Designing a minibinder for a bacterial glutaredoxin

The target is a bacterial glutaredoxin, a small redox protein with a Cys-Pro-Tyr-Cys active-site motif. The binding site covers that motif and the loops beside it.

Target sequence: MTLQESDILVYTTKVCPYCHAAKGLLNQKGVKFKEIDVSDPVERLALIEKAKGRKTVPQIFIKSQHIGGYDDLKALDDRGELDPLLL

The starting binder has 90 residues: SRRRAAIEVLREAARRIEDPDARFYVSGLAYYVDELVEEIRGLIDSEEALRRYVRELRDTHSDFVARWMNPRDPDFMVRLLRRVARVYLQ

This is the structural model for those sequences.
């Protein structure tokens, strides 16, 4: 079963080097993801509500689980824990 | 080209940054040079406006960015972005 694009959400802005890094890591895993640009104020409010006070980008969700930002995603990958989530 | 020269301004600045998270961030701005200049072109003549832009970048991104706000040179990023835009827009 292949992950659907909607199973992985990455909240970003236009000028965001760490968003680029997060997307790069996911691309290396060969998965598709939906990018949500929070430069739009409506999407920014939705992020704040969904992430319960985390306002920064990137924010990554995998199958409705809030992973966190790039540092959190990278830490999961470094521990070998990211690949099982992407199955 | 002017775009390539602006990218080199960012890359050269990044090479001189000791903090690795800040270096990664500044180096990464090169991938966004067109977007960055589009966002700041109307701000480069107002130091206050550009400071607000830099503060918004810090507050929007992860705690990594906050660590390189240098108390001894708090306007480093302001001067860098102004130079990038000037080089790009000439």
């Amino acid at each position: 079963m292949t992950l659907q694009e909607s199973d992985i959400l990455v909240y970003t802005t236009k000028v965001c080097p760490y968003c680029h890094a997060a997307k790069g890591l996911l691309n290396q895993k060969g998965v598709k993801f939906k990018e949500i640009d929070v430069s739009d104020p409506v999407e920014r409010l939705a992020l704040i509500e969904k992430a319960k006070g985390r306002k920064t980008v990137p924010q990554i969700f995998i199958k409705s689980q809030h992973i966190g930002g790039y540092d959190d995603l990278k830490a999961l990958d470094d521990r070998g824990e990211l690949d099982p989530l992407l199955l | 080209s002017r775009r390539r020269a602006a990218i080199e301004v960012l890359r050269e600045a990044a090479r001189r940054i000791e903090d690795p998270d800040a270096r990664f961030y500044v180096s990464g701005l090169a991938y966004y040079v067109d977007e960055l200049v589009e966002e700041i072109r109307g701000l480069i003549d107002s130091e206050e406006a550009l400071r607000r832009y830099v503060r918004e970048l810090r507050d929007t991104h992860s705690d990594f960015v906050a660590r390189w706000m240098n108390p001894r040179d708090p306007d480093f990023m302001v001067r860098l972005l102004r130079r990038v835009a000037r080089v790009y827009l000439q």

Every structure and every change in binding described here comes from computation, and none from measurement.

At the start, the binder's second helix lies across the target's Val15, Cys16, Pro17, Tyr18 and His20. Further along, the binder's Thr60 makes a backbone hydrogen bond with the target's Val57, and its Phe64 and Val65 rest on Tyr18. Each step alters the working design, meaning the best so far, and is judged against it. Replacements always refer to the binder.

Is G28W deleterious to binding of the target? Yes, the prediction is that it is. Gly28, in the second helix, just grazes the target's Pro17, and with tryptophan there no reliable complex emerges. The large ring probably has no room so close to the target.

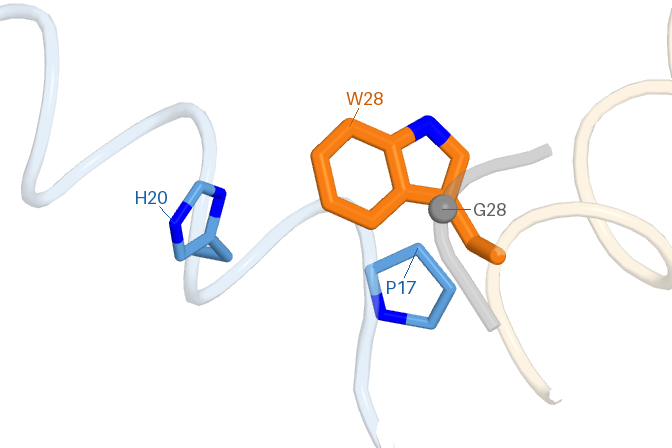
G28W beside the target's Pro17 and His20, with the old side chain gray, the new one orange and target residues blue. Here and below, any dashes link polar atoms that lie close in one sampled model; only those that persist from model to model count as bonds in the text.

Will the target be bound less tightly after Y25K+Y32R? Yes, far less tightly, by prediction. The binder's Tyr25 covers the target's Pro17 and Tyr18, while Tyr32 spans Lys14 through Pro17 and His20, and hydrogen bonds to the Cys16 backbone. The variant has no dependable placement. Two positive charges plausibly suit this largely nonpolar patch poorly.

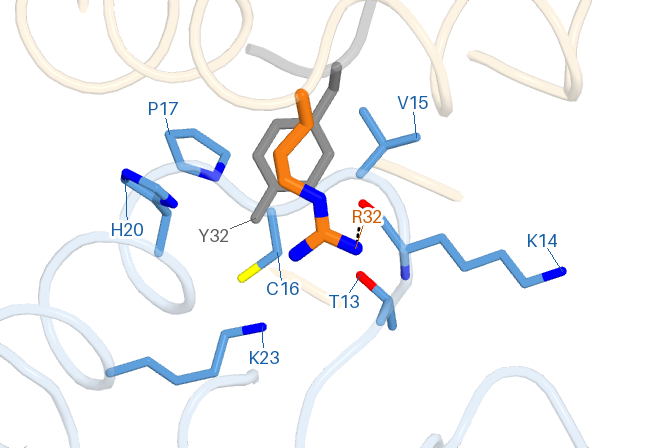
Y32R with the target's Lys14, Val15, Cys16, Pro17 and His20.

Should we expect D21E+F24Y+Y53N to leave binding intact, or change it? Change it, much for the worse, in the model. In the binder's second helix, Asp21 makes a backbone hydrogen bond to the target's Tyr18, and Phe24 lies against Tyr18 and Ala21. Tyr53, in the third helix, only brushes Val15. Afterwards the binding arrangement is uncertain, and no single replacement can be blamed.

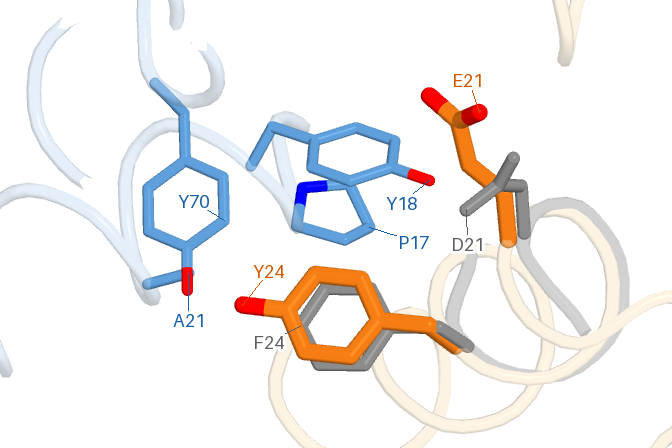
F24Y and D21E, overlaid on the earlier design's pose, near the target's Pro17, Tyr18 and Ala21.

Does Y25W+Y31N harm binding? No, it is predicted to be neutral. Tryptophan covers the target's Pro17 and Tyr18 as tyrosine does, while Asn31 gives up the old ring's contact with His20. That contact may be dispensable, or the two effects may cancel. The working design is still the original.

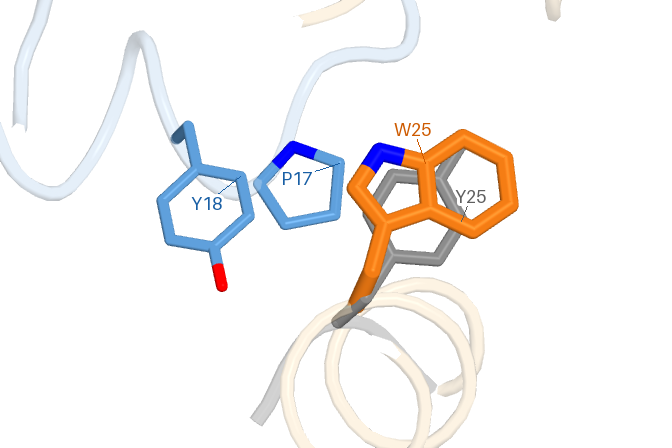
Y25W against the target's Pro17 and Tyr18.

Will the target be held less tightly after H61Q+F64Q? No, more tightly, the model says. The binder's loop residue His61 hydrogen bonds to the target's Val15 backbone and leans on Cys16, whereas Gln61 lightly touches Thr13, Val15 through Pro17, Thr56 and Val57. In the fourth helix, Gln64 only skims Tyr18 and Asp71, where Phe64 sits snugly. An amide may suit the acidic Asp71 better, but these lighter contacts do not explain the gain. Both replacements join the working design.

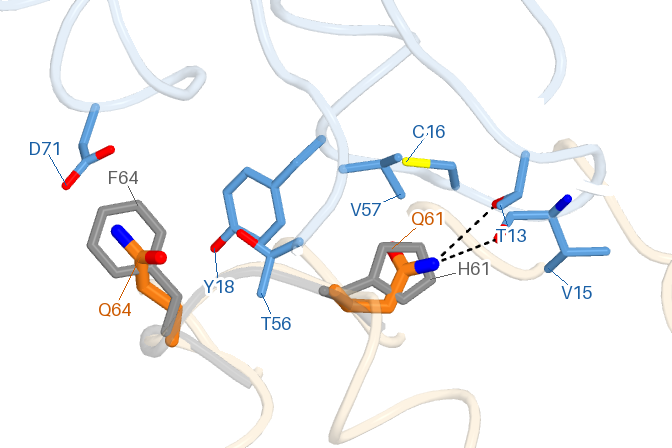
H61Q and F64Q among the target's Thr13, Val15, Cys16, Tyr18, Val57 and Asp71.

Should V9E+E35D+P74I leave binding intact, or change it? Change it, for the better, as computed. Positions 9 and 74, in the first and fifth helices, have no lasting target contact before or after. Asp35 grazes the target's Lys14 as well as the Val15 that Glu35 reaches. Elsewhere, the binder's Ser62 gains packing on Tyr18 and a backbone hydrogen bond with Val57, and Gln64 now bonds to Asp71. The Asp21 bond to Tyr18 goes, as does a salt bridge from the binder's Glu56 to the target's Arg44. The binder may be settling differently, and all three replacements are kept.

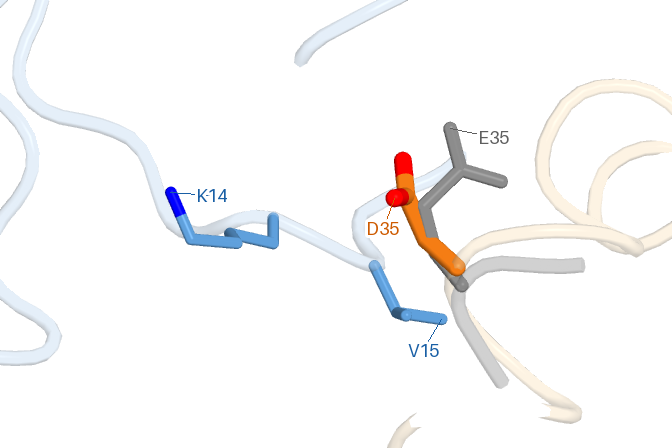
E35D beside the target's Lys14 and Val15.

Is Y25H+L29I+Y53Q deleterious? Yes, severely so in the prediction. It alters both Tyr25 and Leu29, which lie on the target's Pro17, along with Tyr53 near Val15, and no trustworthy complex results. A more polar ring and a differently branched side chain may fit the proline less well.

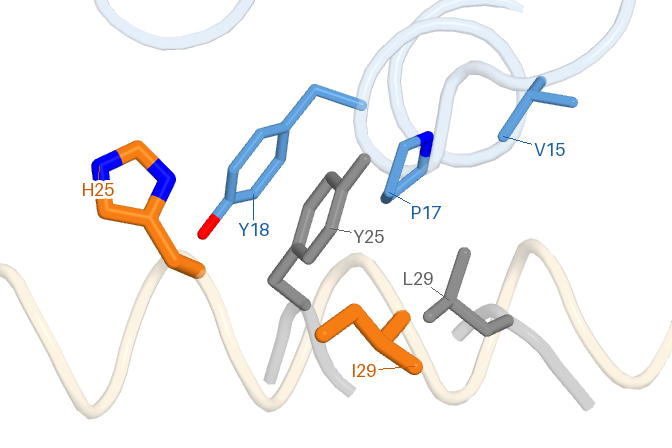
Y25H and L29I with the target's Val15, Pro17 and Tyr18.

Will binding be looser after Y31F? No, it is predicted to be about equally tight. Phenylalanine rests on the target's His20 just as tyrosine does, so the hydroxyl appears to add little. The working design keeps Tyr31.

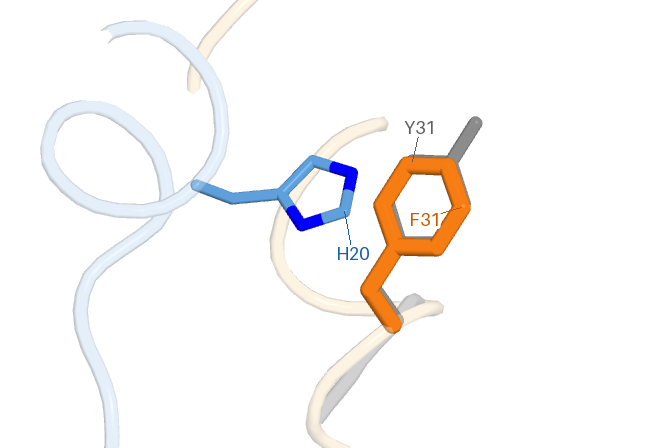
Y31F against the target's His20.

Should we expect Y25M+D35N+D63L to preserve binding, or change it? Preserve it, according to the model. Met25 still covers the target's Pro17 and Tyr18, Asn35 gains packing and a backbone hydrogen bond at Lys14, and position 63 skims Thr56 either way. The Asp21 bond returns, but the binder's Gln61, Ser62 and Gln64 lose bonds to Thr13, Val57 and Asp71 respectively. Gains and losses seem to balance, and nothing is carried forward.

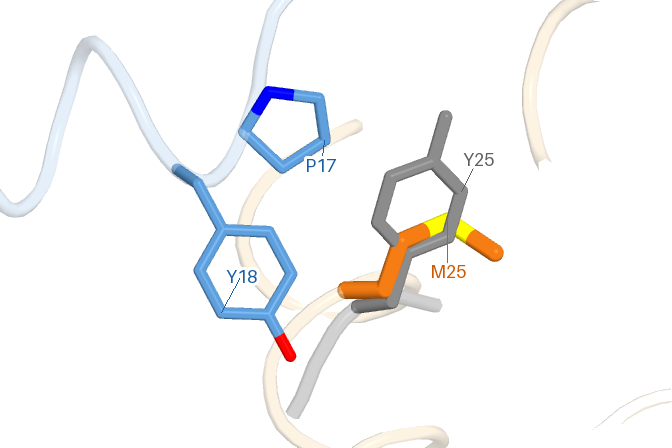
Y25M against the target's Pro17 and Tyr18.

Is Y32V deleterious to binding? No, it is predicted to be advantageous. Tyr32 stretches over the target's Lys14 through Pro17 and His20, with hydrogen bonds to the Cys16 and His20 backbones, while valine meets only Val15. The binder's Glu39 also comes to rest on Val15, and Gln61 loses its bond to Thr13. Perhaps the smaller nonpolar side chain lets the helix seat more comfortably; a long list of contacts need not mean a good fit. Val32 enters the working design.

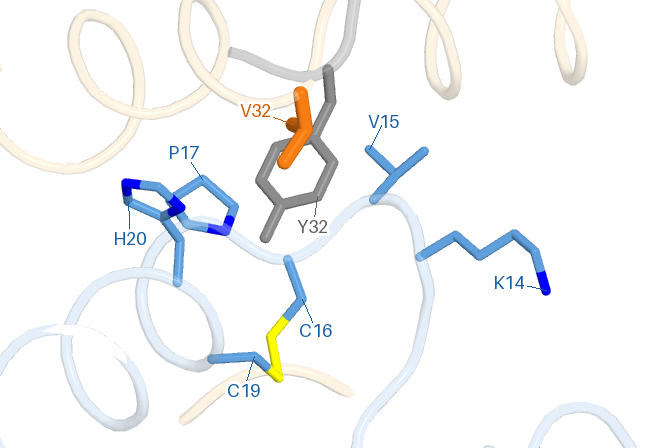
Y32V with the target's Lys14, Val15, Cys16, Pro17 and His20.

Will the target be bound less tightly after S62L? No, about as tightly, by computation. Leucine keeps this loop position against the target's Tyr18 but loses the backbone bond with Val57. The binder's Asp63 gains a bond to Thr56, and Val65 leaves Tyr18. The exchange looks even, and Ser62 stays.

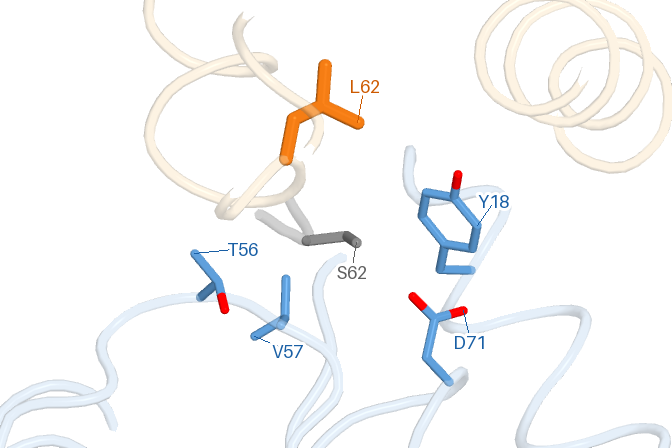
S62L among the target's Tyr18, Thr56, Val57 and Asp71.

Should Y25M+Q61K+D63L leave binding intact, or change it? Change it, greatly for the worse, in the prediction. Met25 keeps the target's Pro17 but loses Tyr18, and Leu63 drifts from Thr56. Gln61, by now bonded to the Val15 backbone and nestled against Cys16, becomes a lysine that merely brushes Thr56 and Val57. Since the other two replacements were tolerated earlier, lysine is the likeliest cause, although the background differs.

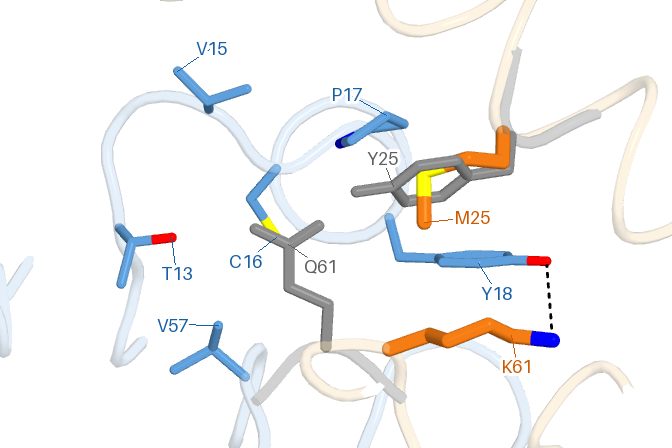
Q61K and Y25M with the target's Val15, Cys16, Pro17, Tyr18 and Val57.

Does D19N hurt binding? No, its predicted effect is neutral. This binder loop position makes no lasting contact with the target as either residue, so its charge seems to matter little. Asp19 is retained.

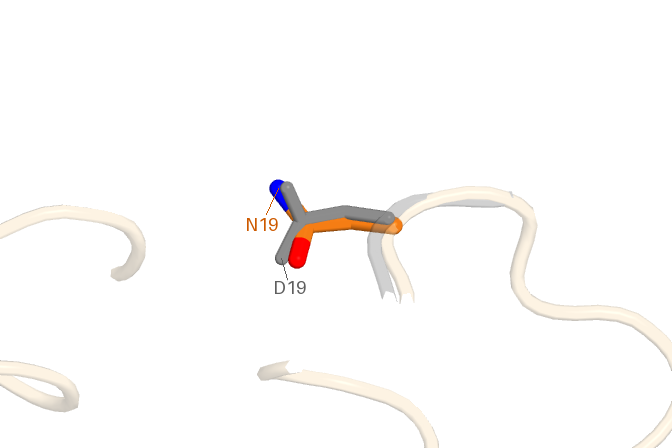
D19N, with no target residue close enough to be drawn.

Will the target be held less tightly after E39I+S62Y? Yes, less tightly, the model says. Ile39, in the second helix, hardly reaches the target's Val15, on which Glu39 rests. Tyr62 keeps the Tyr18 and Val57 contacts and adds packing and a hydrogen bond at Asp71, and the Asp21 bond reappears. The extra contacts bring no net benefit; looser packing at Val15 may be the cost.

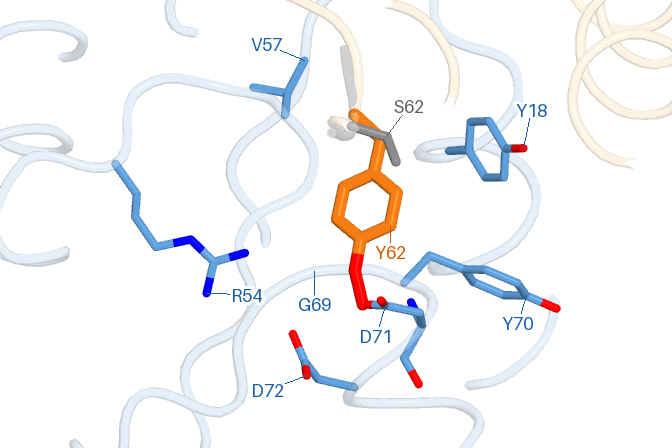
S62Y among the target's Tyr18, Val57 and Asp71.

Should we expect E39P to leave binding intact, or change it? Change it, for the worse, as modelled. Proline, like isoleucine, only grazes the target's Val15, though the binder's Leu57 now lies against that residue. Both results suggest that glutamate's reach helps, and proline may also distort the helix.

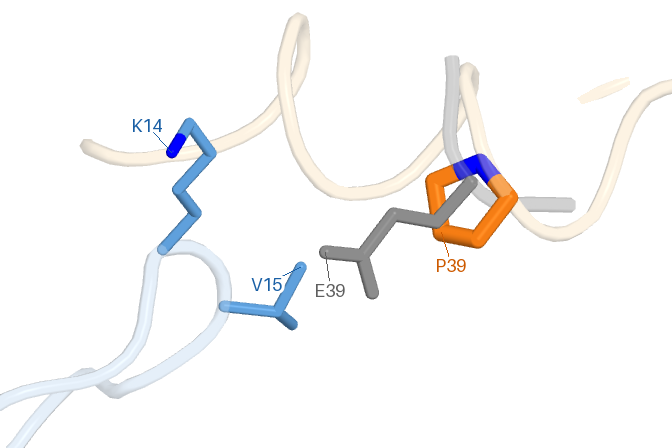
E39P beside the target's Lys14 and Val15.

Is L36W+Y53Q deleterious? Yes, the predicted loss is large. Trp36, in the second helix, contacts the target's Val15 as leucine does, Gln53 loses tyrosine's faint touch there, and the binder's Leu57 gains contact. These shifts hardly explain such a drop. Tryptophan may crowd the site, or Tyr53 may support the binder's own fold.

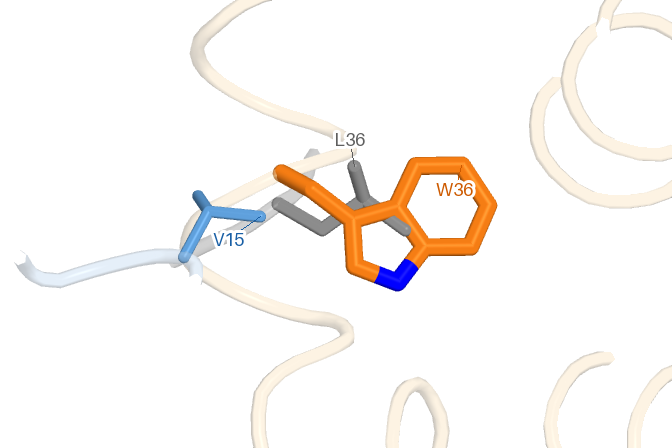
L36W against the target's Val15.

Will binding be looser after D35Y+E39R? Yes, far looser, by prediction. Asp35 lies against the target's Lys14 and Glu39 against Val15, and without them the model finds no convincing complex. Trading two acids for a bulky ring and a positive charge is plausibly unfavorable near a lysine.

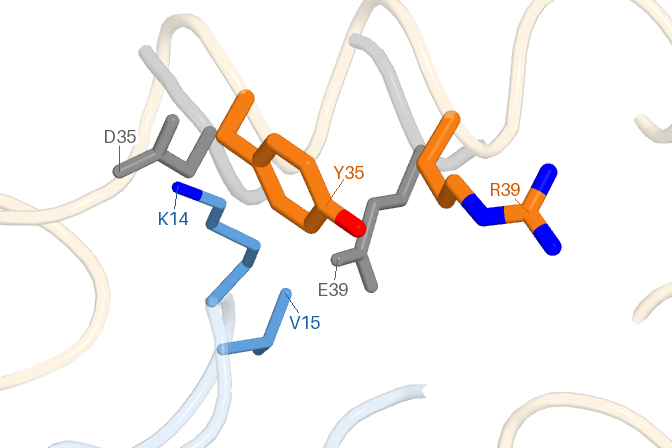
D35Y and E39R with the target's Lys14 and Val15.

Should L29Y+V32T+Y53G preserve binding, or change it? Change it, much for the worse, as computed. Leu29 on the target's Pro17 grows larger, Val32 on Val15 turns polar, and Tyr53 near Val15 loses its side chain. The variant's placement is unreliable, and any of the three could be responsible.

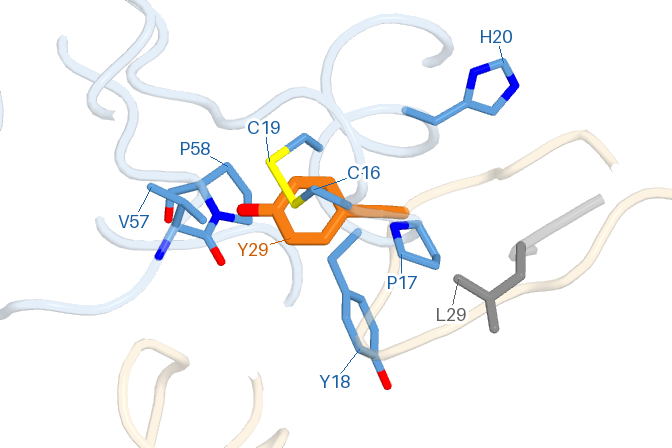
L29Y, overlaid on the earlier design's pose, near the target's Cys16, Pro17, Tyr18 and His20.

Is L29I+D35W deleterious to binding? Yes, strongly so in the prediction. Ile29 scarcely reaches the target's Pro17, which leucine covers, and Trp35 keeps contact with Lys14 but lacks the complementary charge. Either may contribute, and new contacts from the binder's Asp21 to Tyr18 and Leu57 to Val15 do not compensate.

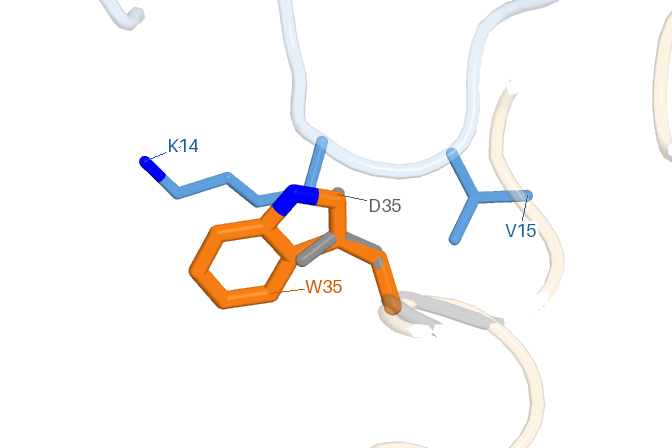
D35W beside the target's Lys14 and Val15.

The best design overall carries V9E+Y32V+E35D+H61Q+F64Q+P74I. It is predicted to bind far better than the start, with a confidently modelled interface.

Final sequence: SRRRAAIEELREAARRIEDPDARFYVSGLAYVVDDLVEEIRGLIDSEEALRRYVRELRDTQSDQVARWMNPRDIDFMVRLLRRVARVYLQ

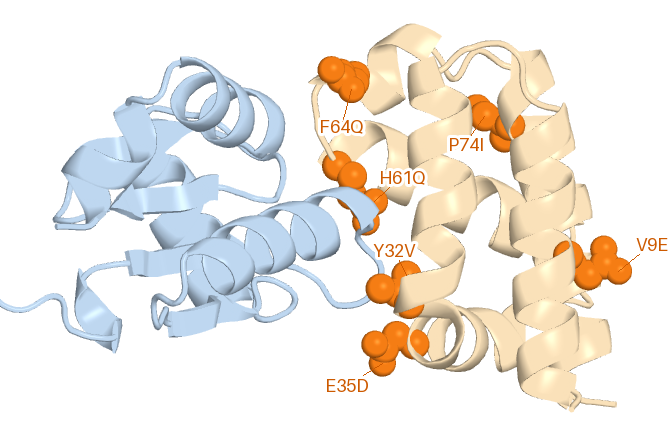
The final complex, with the target pale blue, the binder pale orange and side chains that differ from the start as orange spheres.

What does this target want from a binder? The predictions favor nonpolar cover for its Pro17 and Tyr18, supplied by the binder's Phe24, Tyr25, Leu29 and Val65. Tryptophan or methionine can be tolerated at 25, and either tyrosine or phenylalanine at 31 suits the target's His20. Around the target's Val15 they favor a compact valine at 32, alongside Leu36 and the longer Glu39, with Asp35, or possibly asparagine, facing Lys14.

They also favor a polar stretch in which the binder's Thr60 and Ser62 pair with the target's Val57 backbone, Gln61 bonds to the Val15 backbone, and Gln64 bonds to Asp71. The clearest things to avoid are tryptophan at 28 and proline at 39. Positive charges at 25, 32, 39 or 61, large rings at 35 or 36, and any replacement of Leu29 or Tyr53 also accompany large predicted losses, though each appears only in combination with other changes.